The target is lachrymatory factor synthase from Aristolochia, and the sequence used here may cover just one domain of it.

Target sequence: MEEGAQSRAVKWEGKAINHLRAASADKVWSLLEDFVSAQKWILNVETCYLVEGERNRVGCVRYCAGSLDPSVTAWAKEKLTAIDPGQRTLTYAIVDNNAGFGDYAATLKVLSDVEEGCAIEWSFVCDPVGAFSEDHFKSYFDLLAKTMAQRMEAELQATD

The binder is an antibody Fv, numbered sequentially along each chain.

Starting design: VH: EVQLQESGPSLVKPSQTLSLTCSVTGDSITIYSLNWIRKFPGNKLEYMGYINNEGDTYYNPSLKSRISITRDTSKNQYYLQLNSVTTEDTATYYCARLTIMFGTSYWGQGTTLTVSS VL: DVLMTQTPLSLPVSLGDQASISCRSSQSLNTSTGESYLEWYLQKPGQSPKLLIYKAFIRASGVPDRFSGSGSGTDFTLKISRVEAEDLGVYYCFQNKKLPLTFGAGTKLELK

Structure prediction before any mutation:
Amino acid sequence: MEEGAQSRAVKWEGKAINHLRAASADKVWSLLEDFVSAQKWILNVETCYLVEGERNRVGCVRYCAGSLDPSVTAWAKEKLTAIDPGQRTLTYAIVDNNAGFGDYAATLKVLSDVEEGCAIEWSFVCDPVGAFSEDHFKSYFDLLAKTMAQRMEAELQATD
Amino acid sequence: EVQLQESGPSLVKPSQTLSLTCSVTGDSITIYSLNWIRKFPGNKLEYMGYINNEGDTYYNPSLKSRISITRDTSKNQYYLQLNSVTTEDTATYYCARLTIMFGTSYWGQGTTLTVSS
Amino acid sequence: DVLMTQTPLSLPVSLGDQASISCRSSQSLNTSTGESYLEWYLQKPGQSPKLLIYKAFIRASGVPDRFSGSGSGTDFTLKISRVEAEDLGVYYCFQNKKLPLTFGAGTKLELK
């Protein structure tokens, strides 16, 4: 085992909490727990489908992809590593990608202990991504999280 | 931080071939494409083409097969060749990574080429 | 090719003015998920183009909130709520949906 050097390696981490004041925690969780529907919620994801395992069970892998422009498609394969419906939480990790992610893992939680509606907490940890700054990456992550909450709230209001 | 720098001649005679180099520092060329764009006198921007991380190329049909884009991944360098230039090819030439994954776009400083007898 | 039409081509302003720039594309820039592949760039004198807005409305990192983008499909607008001296230059709309990628003719934002 390498000493010291790996324990001092820089990791990026972030957390975003977005409130859905017009949506119940159970309904938001029902959208989130459908792991293989990421294209509905996540900005820049155009395609999402199951490539390994049983849909929405621990160990399943989703393929997520988006065309950043006509010359480049970014993609990631993401494994569902934990899911707890009672706590309304799930954890996933990137197991393969072409976008420069290393050791990326994330957790999504639906929080119901809020004044009105619910909230989504989205957190991540990863190696530095390419030549992008940590601040640029965190700002983009915050945008992804805000957009997901807005899309889920809008979806639930439209079906009511 | 990703940096791009164009280099090459500032003056070329009509009918000659223009050759420019884009040097990239602070990044790998494995995922992104490298694009060439030029700005004419009068501020018009024209997209010229790309080479992507798999070595695939695209060339704007407006250049009528005069264009070639190549790379040397061991040097992190990209090359533009434009054959049979005329005075209408006088422009500032940019290399750029236009692929916006995290809300960033990287452009070189540009290099000005004059085509003149 | 997707034609990008910008109006106005020249926009004289005083500092502190609100400014608005329009861009129309000859084809829809939307994807099936409703995103628009429309970007706004600013090129200041002596500099290379700098990204301001992508996906029609998302500010690039470090861009002040006085810049906002709106629109979808074929009609897009960039607004500057209070023009500052550092905002002067040429603004371009740009589509990155269909090859060849194309720019508008530019809008020169300049002092009256």
């Amino acid at each position: 085992m390498e000493e010291g050097a790996q324990s001092r390696a820089v990791k990026w981490e972030g957390k975003a909490i977005n409130h859905l004041r017009a949506a119940s925690a159970d309904k938001v969780w029902s959208l989130l727990e459908d792991f293989v529907s990421a294209q509905k919620w996540i900005l820049n994801v155009e395609t999402c489908y199951l490539v390994e395992g049983e849909r929405n069970r621990v160990g399943c892998v989703r393929y997520c992809a988006g065309s950043l422009d006509p010359s480049v498609t970014a993609w990631a394969k993401e494994k569902l590593t934990a899911i707890d419906p009672g706590q309304r939480t799930l954890t996933y990790a990137i197991v393969d990608n072409n976008a420069g992610f290393g050791d990326y893992a994330a957790t999504l939680k639906v929080l119901s202990d809020v004044e009105e509606g619910c909230a989504i907490e989205w957190s991540f940890v990863c190696d530095p991504v390419g030549a992008f700054s940590e601040d640029h990456f965190k700002s983009y992550f915050d945008l992804l999280a805000k957009t997901m909450a807005q899309r889920m709230e809008a979806e639930l209001q439209a079906t009511d | 931080e990703v940096q791009l720098q164009e280099s090459g001649p500032s003056l070329v005679k009509p009918s000659q071939t223009l050759s420019l180099t884009c040097s990239v520092t602070g990044d790998s060329i494995t995922i992104y494409s490298l694009n060439w764009i030029r700005k004419f006198p009068g501020n018009k921007l024209e997209y010229m083409g790309y080479i992507n991380n798999e070595g695939d190329t695209y060339y704007n049909p407006s250049l009528k097969s005069r264009i070639s884009i190549t790379r040397d991944t061991s040097k992190n360098q990209y090359y533009l060749q434009l054959n049979s230039v005329t005075t209408e090819d006088t422009a500032t030439y940019y290399c750029a990574r236009l692929t916006i994954m995290f809300g960033t776009s990287y452009w070189g400083q540009g290099t000005t080429l004059t085509v003149s007898s | 090719d997707v034609l990008m039409t910008q109006t106005p081509l020249s926009l004289p302003v005083s500092l502190g003015d609100q400014a608005s720039i329009s861009c129309r594309s000859s084809q829809s820039l939307n994807t099936s998920t409703g995103e628009s592949y429309l970007e706004w760039y600013l090129q200041k004198p002596g500099q290379s183009p700098k990204l301001l807005i992508y996906k029609a409305f998302i500010r690039a990192s470090g861009v002040p909130d006085r810049f906002s983008g709106s629109g979808s499909g074929t009609d897009f607008t960039l607004k500057i709520s209070r023009v500052e001296a550092e905002d002067l230059g040429v603004y371009y709309c740009f589509q990155n949906k269909k090859l060849p990628l194309t720019f508008g003719a530019g809008t020169k934002l300049e002092l009256k």

The site spans a strand and loop at target residues G66 to A74, loops around N44, A99 and F132, and helix residues including H136, Y140 and R151. All structures and binding changes here come from computation, and none has been measured. Each round makes one or more replacements in the parent, the best design so far.

Q: At the start, heavy-chain Y50 rests on target S71, heavy-chain F102 sits among target F101, V129, F132, F137 and Y140, and light-chain I58 touches target L143. What does heavy-chain Y50E/F102Y with light-chain I58N do to predicted affinity?

A: It reduces it sharply, and the model finds no reliable placement for the variant. Each replacement adds polarity, and burying a hydroxyl in the hydrophobic patch around heavy-chain F102 may be costly, but the effects cannot be separated.

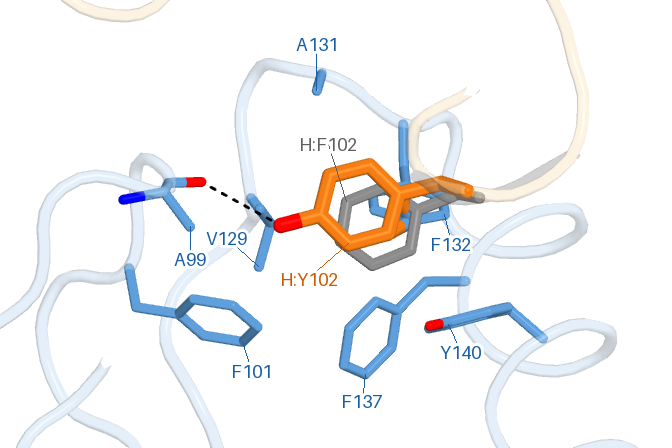
Heavy-chain F102Y near target F101, F132, F137 and Y140, with the old side chain gray, the new one orange and target residues blue. Dashes in these pictures mark polar contacts in a single prediction; the text counts only contacts that most of the models share.

Q: Heavy-chain Y106 grazes target A131 and F132, and light-chain K55 hydrogen-bonds to target N44. Is heavy-chain Y106L with light-chain K55Y predicted to bind more strongly than the parent, or more weakly?

A: Much more weakly, with no trustworthy pose. A rigid tyrosine may be unable to reach target N44 as the flexible lysine does, though the heavy-chain change could also be responsible.

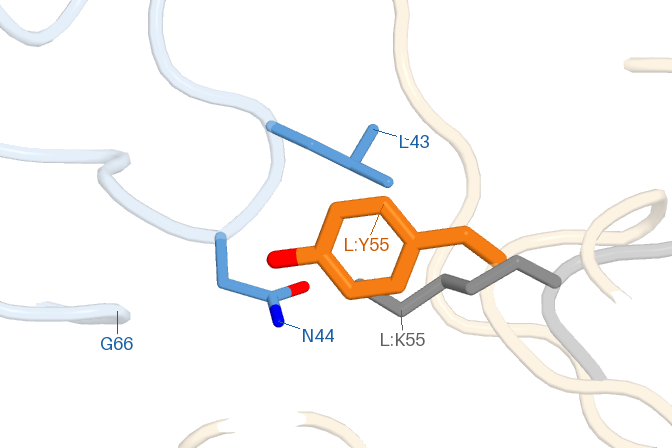
Light-chain K55Y beside target L43, N44 and G66.

Q: Heavy-chain Y106 brushes target A131 and F132, light-chain I58 meets target L143, and light-chain L101 lies against target P70. How would you characterise the modelled outcome of heavy-chain Y106N with light-chain I58G/L101W?

A: Impaired binding is predicted, and the pose is uncertain. Glycine removes the side chain that reaches target L143, and tryptophan may crowd target P70, but neither is tested alone.

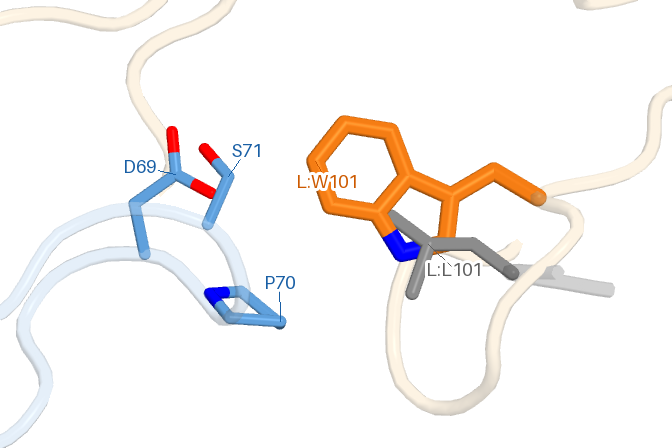
Light-chain L101W beside target D69, P70 and S71.

Q: Light-chain T33 has no stable contact with the target, while light-chain K55 bonds to target N44. Does light-chain T33V/K55R raise predicted binding?

A: It does, and this variant becomes the parent. Arginine keeps the hydrogen bond to target N44, the valine finds no lasting partner, and light-chain E35 loses its contact with target L43. Arginine may offer better reach or bonding geometry, but the contacts do not explain the gain.

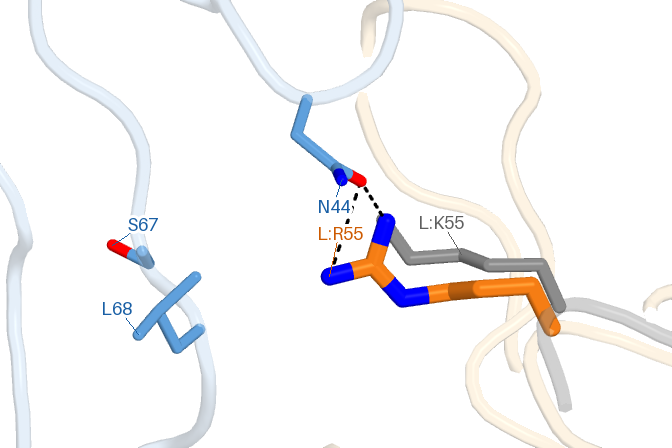
Light-chain K55R near target N44, S67 and L68.

Q: Heavy-chain T104 leans on target H136, and light-chain N96 only skims target D69 and P70. What happens to predicted affinity with heavy-chain T104M and light-chain N96L?

A: It rises, and both are carried forward. Methionine covers target A131 and F132 as well as H136, while leucine just grazes target P70. A longer nonpolar side chain plausibly suits the surface around target F132, although the gain belongs to the pair.

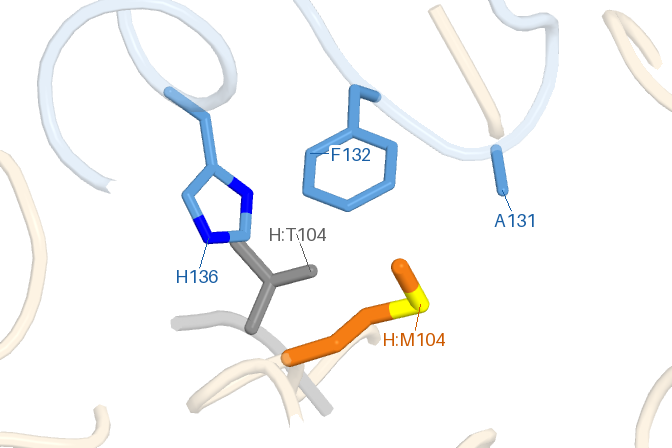
Heavy-chain T104M with target A131, F132 and H136.

Q: Heavy-chain S33 now hydrogen-bonds to target D69, heavy-chain M104 covers target A131, F132 and H136, and light-chain R55 bonds to target N44. Which better describes heavy-chain S33F/M104L with light-chain R55S in the model, a stronger binder or a weaker one?

A: A far weaker predicted binder, which cannot be placed with confidence. Phenylalanine has no hydroxyl to offer target D69, and serine is probably too short to reach target N44. Either loss could matter, as could the exchange of methionine for leucine.

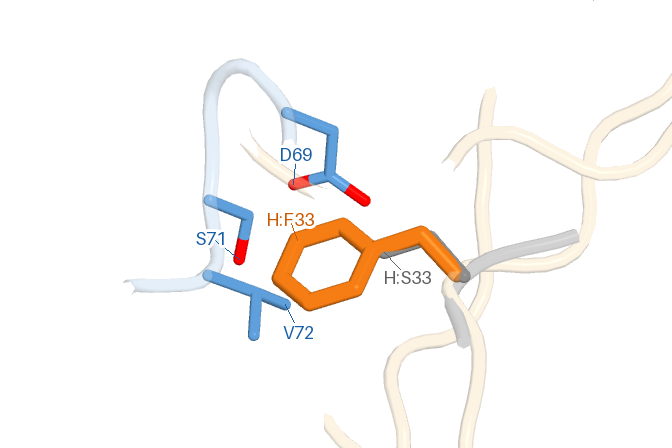
Heavy-chain S33F, laid onto the parent's pose, near target D69, S71 and V72.

Q: Heavy-chain T99 sits against target L68. What is the computed binding outcome of heavy-chain T99L?

A: Severely impaired binding is predicted, with no dependable pose, and here a single replacement is responsible. Leucine might seem a natural partner for target L68, but shape probably matters. Threonine branches at its beta carbon, next to the backbone, whereas leucine carries its bulk farther out, where it may clash or disturb CDR-H3.

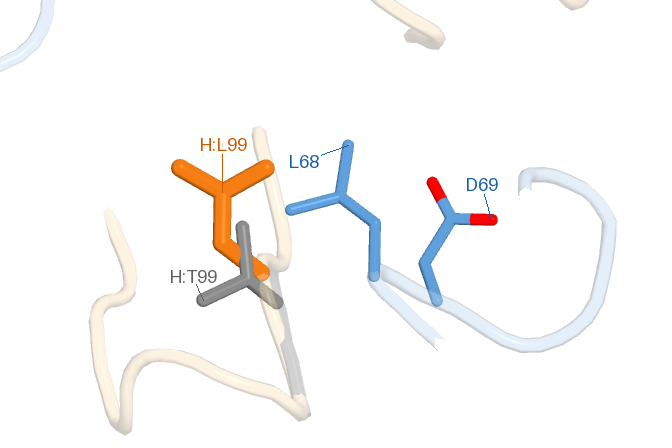
Heavy-chain T99L, superimposed on the parent's pose, beside target L68 and D69.

Q: Heavy-chain Y32 contacts target L68 and A131. Is heavy-chain Y32F expected to raise binding?

A: It isn't; predicted binding is about flat, and the parent stays. Phenylalanine touches the same target residues, which suggests that the tyrosine hydroxyl contributes little.

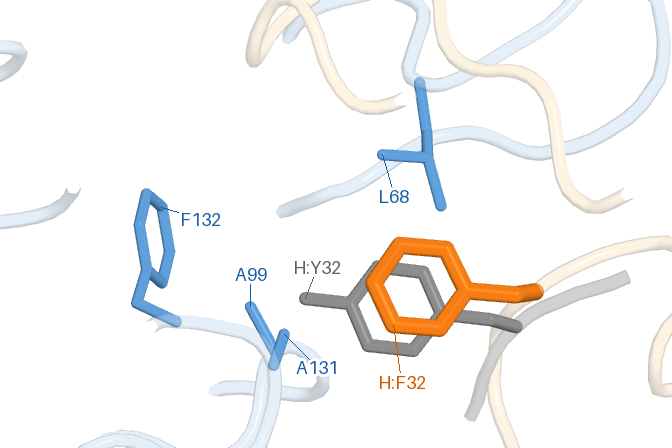
Heavy-chain Y32F among target L68, A99, A131 and F132.

Q: Light-chain R55 hydrogen-bonds to target N44, and light-chain L96 lightly touches target P70. How does light-chain R55F/L96R affect predicted affinity?

A: It lowers it greatly, leaving no convincing pose. Phenylalanine cannot donate a hydrogen bond to target N44, and the new arginine may be too large for its place in CDR-L3. Every variant lacking lysine or arginine at light-chain 55 has fared badly, though always with other changes present.

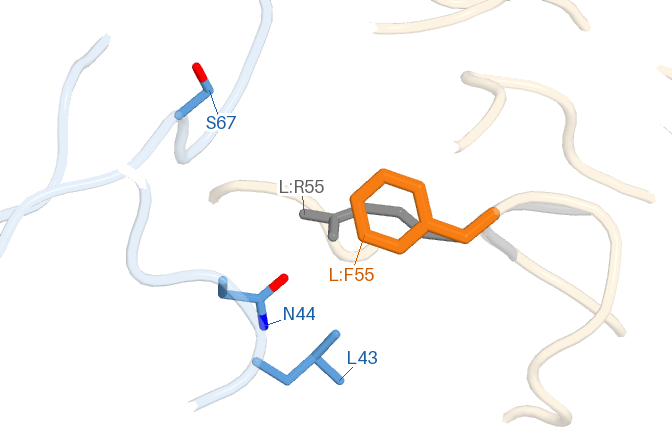
Light-chain R55F, laid onto the parent's pose, near target L43, N44 and S67.

Q: Heavy-chain Y50 rests against target S71. Does the model make heavy-chain Y50I a stronger binder than the parent, or a weaker one?

A: A stronger predicted binder, and the new parent. Isoleucine itself only brushes target D69 and S71, but nearby heavy-chain N52 gains a hydrogen bond to the backbone of target S71 and a contact with target V72. A smaller, uncharged side chain probably lets this target loop settle against CDR-H2.

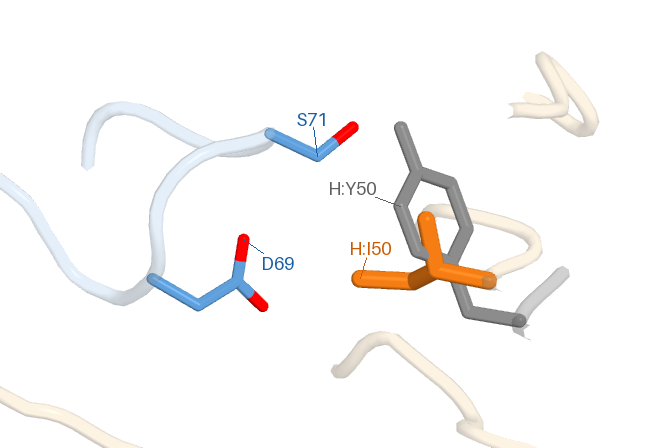
Heavy-chain Y50I beside target D69 and S71.

Q: Heavy-chain I31 touches target A99, heavy-chain N52 bonds to target S71 and meets V72, and heavy-chain L98 grazes target D69. How would you describe modelled binding for heavy-chain I31Q/N52R/L98K?

A: It is predicted to be badly impaired, and no pose is credible. Arginine may be too long to reproduce the close hydrogen bonds of asparagine, and the other replacements put polar groups where hydrocarbon sat. Any benefit from a lysine near acidic target D69 does not rescue the combination.

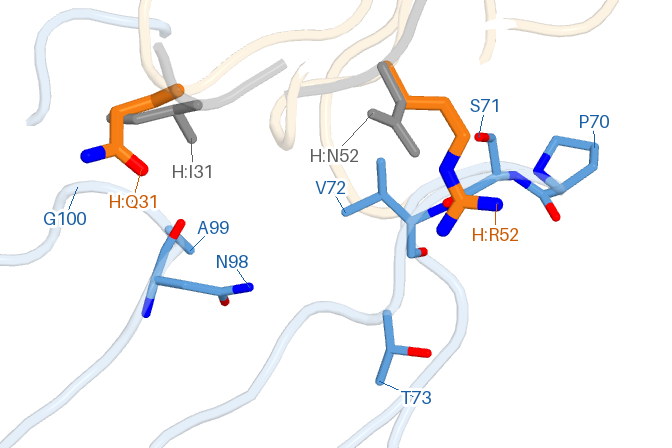
Heavy-chain N52R and I31Q, overlaid on the parent's pose, near target S71, V72, N98 and A99.

Q: Heavy-chain I50 lightly contacts target D69 and S71, and heavy-chain N53 lies against target V72. Does heavy-chain I50E/N53I raise computed binding?

A: It doesn't; it lowers predicted binding by a wide margin. Glutamate bonds to target S71 but brings its negative charge close to target D69. The new isoleucine has no stable contact, and heavy-chain N52 loses its bonds to target S71. Light-chain Y37 and L101 gain contacts with target S67 and P70 respectively, which fail to compensate. Charge repulsion is a likely contributor and would also fit the earlier Y50E variant, though neither isolates it.

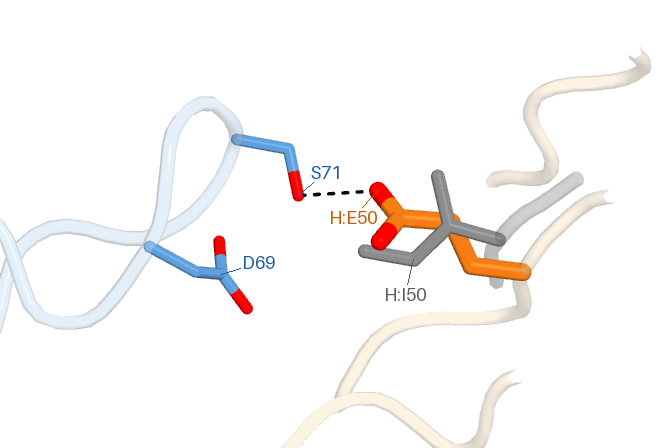
Heavy-chain I50E next to target D69 and S71.

Q: Heavy-chain S33 bonds to target D69, heavy-chain L98 skims the same residue, and heavy-chain Y106 now bonds to the backbone of target A131. What does heavy-chain S33H/L98N/Y106K do to expected affinity?

A: It reduces it steeply, and the model cannot settle on a pose. As with S33F, a ring replaces the small serine and may crowd target D69. Losing the tyrosine's hydrogen bond or the leucine's nonpolar bulk could also count.

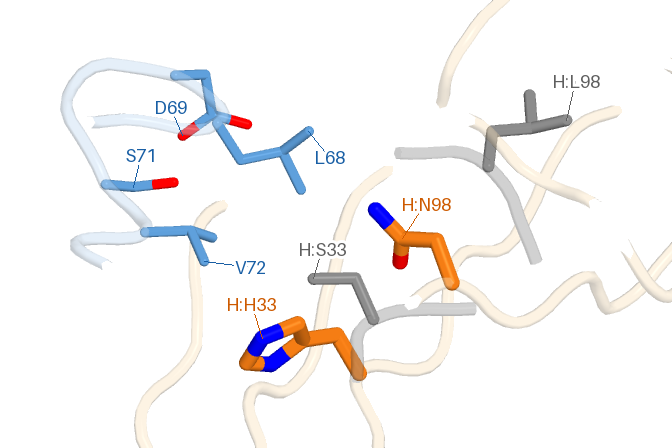
Heavy-chain S33H and L98N near target L68, D69, S71 and V72.

Q: Heavy-chain Y32 contacts target L68 and A131, heavy-chain T99 also meets target L68, and light-chain T31 has no steady partner. Is heavy-chain Y32A/T99I with light-chain T31N predicted to be a stronger binder or a weaker one?

A: A stronger one, and all three replacements pass into the parent. The light-chain asparagine lies against target E46 and hydrogen-bonds to it. Isoleucine keeps the contact with target L68, and it is beta-branched like threonine, which may explain why it is tolerated where leucine was not, although its surroundings have changed too.

Alanine only grazes target L68 and D69, but its neighbours adjust. Heavy-chain I31 trades target A99 for L68 and N98, and the backbone of heavy-chain S33 bonds to target D69. Heavy-chain V2 loses target A131, and heavy-chain N52 loses its bond to the backbone of target S71. Removing the ring may let CDR-H1 sit closer, but no single replacement can be credited.

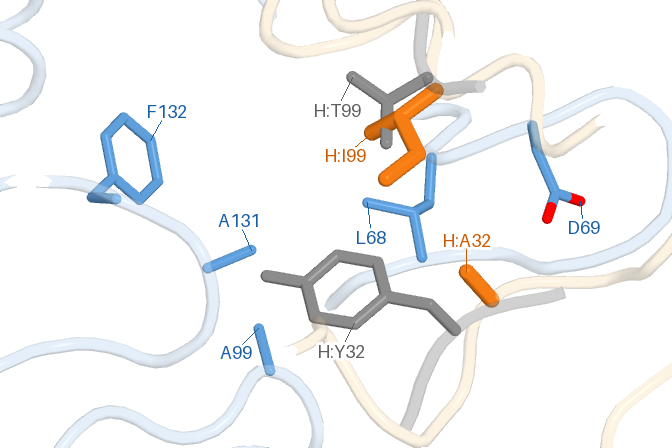
Heavy-chain Y32A and T99I near target L68, D69, A99, A131 and F132.

Q: Heavy-chain I29 brushes target L68, A99 and A131, while heavy-chain I100 lies against target S67 and D69 and pairs backbone to backbone with target L68. What is the modelled binding outcome of heavy-chain I29S/I100K?

A: Predicted binding is essentially unchanged, so the parent stays. Serine just touches target G130. Lysine keeps the isoleucine's contacts and adds a hydrogen bond to target S67. The backbone pairing may matter more than the side chain here, or the two replacements may offset each other.

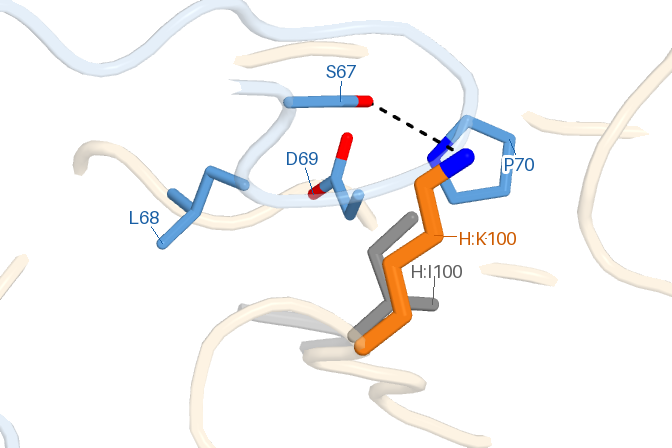
Heavy-chain I100K beside target S67, L68, D69 and P70.

The best design overall comes from round 14 and is predicted, with a confidently modelled interface, to bind far better than the start. It carries heavy-chain Y32A/Y50I/T99I/T104M and light-chain T31N/T33V/K55R/N96L.

Final design: VH: EVQLQESGPSLVKPSQTLSLTCSVTGDSITIASLNWIRKFPGNKLEYMGIINNEGDTYYNPSLKSRISITRDTSKNQYYLQLNSVTTEDTATYYCARLIIMFGMSYWGQGTTLTVSS VL: DVLMTQTPLSLPVSLGDQASISCRSSQSLNNSVGESYLEWYLQKPGQSPKLLIYRAFIRASGVPDRFSGSGSGTDFTLKISRVEAEDLGVYYCFQLKKLPLTFGAGTKLELK

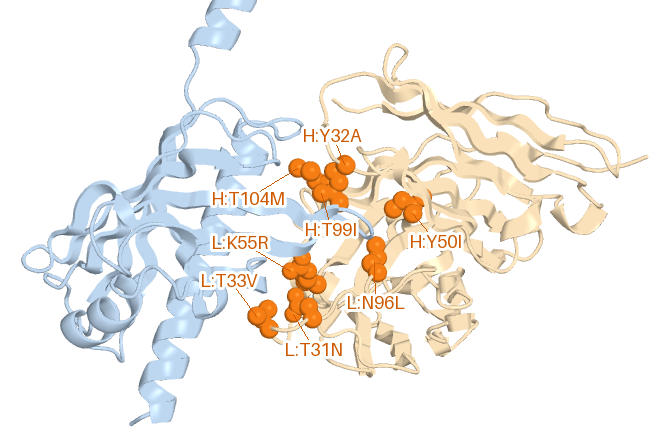
The final complex, with the target pale blue, the binder pale orange and side chains that differ from the start as orange spheres.

Q: What does this target want from a binder?

A: The predictions favor an interface centred on target S67 to V72. Heavy-chain I100 and M101 pair with the backbone of target L68, while heavy-chain I31 and a beta-branched residue at heavy-chain 99 press against that leucine. Small polar side chains, heavy-chain S33 and N52, bond to target D69 and S71. Compact, nonpolar heavy-chain I50 and light-chain L99 and L101 surround target P70.

On one flank, the models favor hydrophobic cover, with heavy-chain F102 and M104 over target F132, H136 and Y140, and light-chain I58 against target L43 and L143. On the other they favor polar partners: a long, positively charged donor at light-chain 55 for target N44, light-chain N31 and Y37 for target E46, and light-chain E35 in a salt bridge with target R151. Light-chain V33 ends up beside target Q39 and E46.

The clearest thing the predictions disfavor is leucine at heavy-chain 99. On the weaker evidence of combined replacements, they also argue against an acid at heavy-chain 50, a ring at heavy-chain 33, giving up lysine or arginine at light-chain 55, and replacing heavy-chain L98, heavy-chain Y106 or light-chain I58.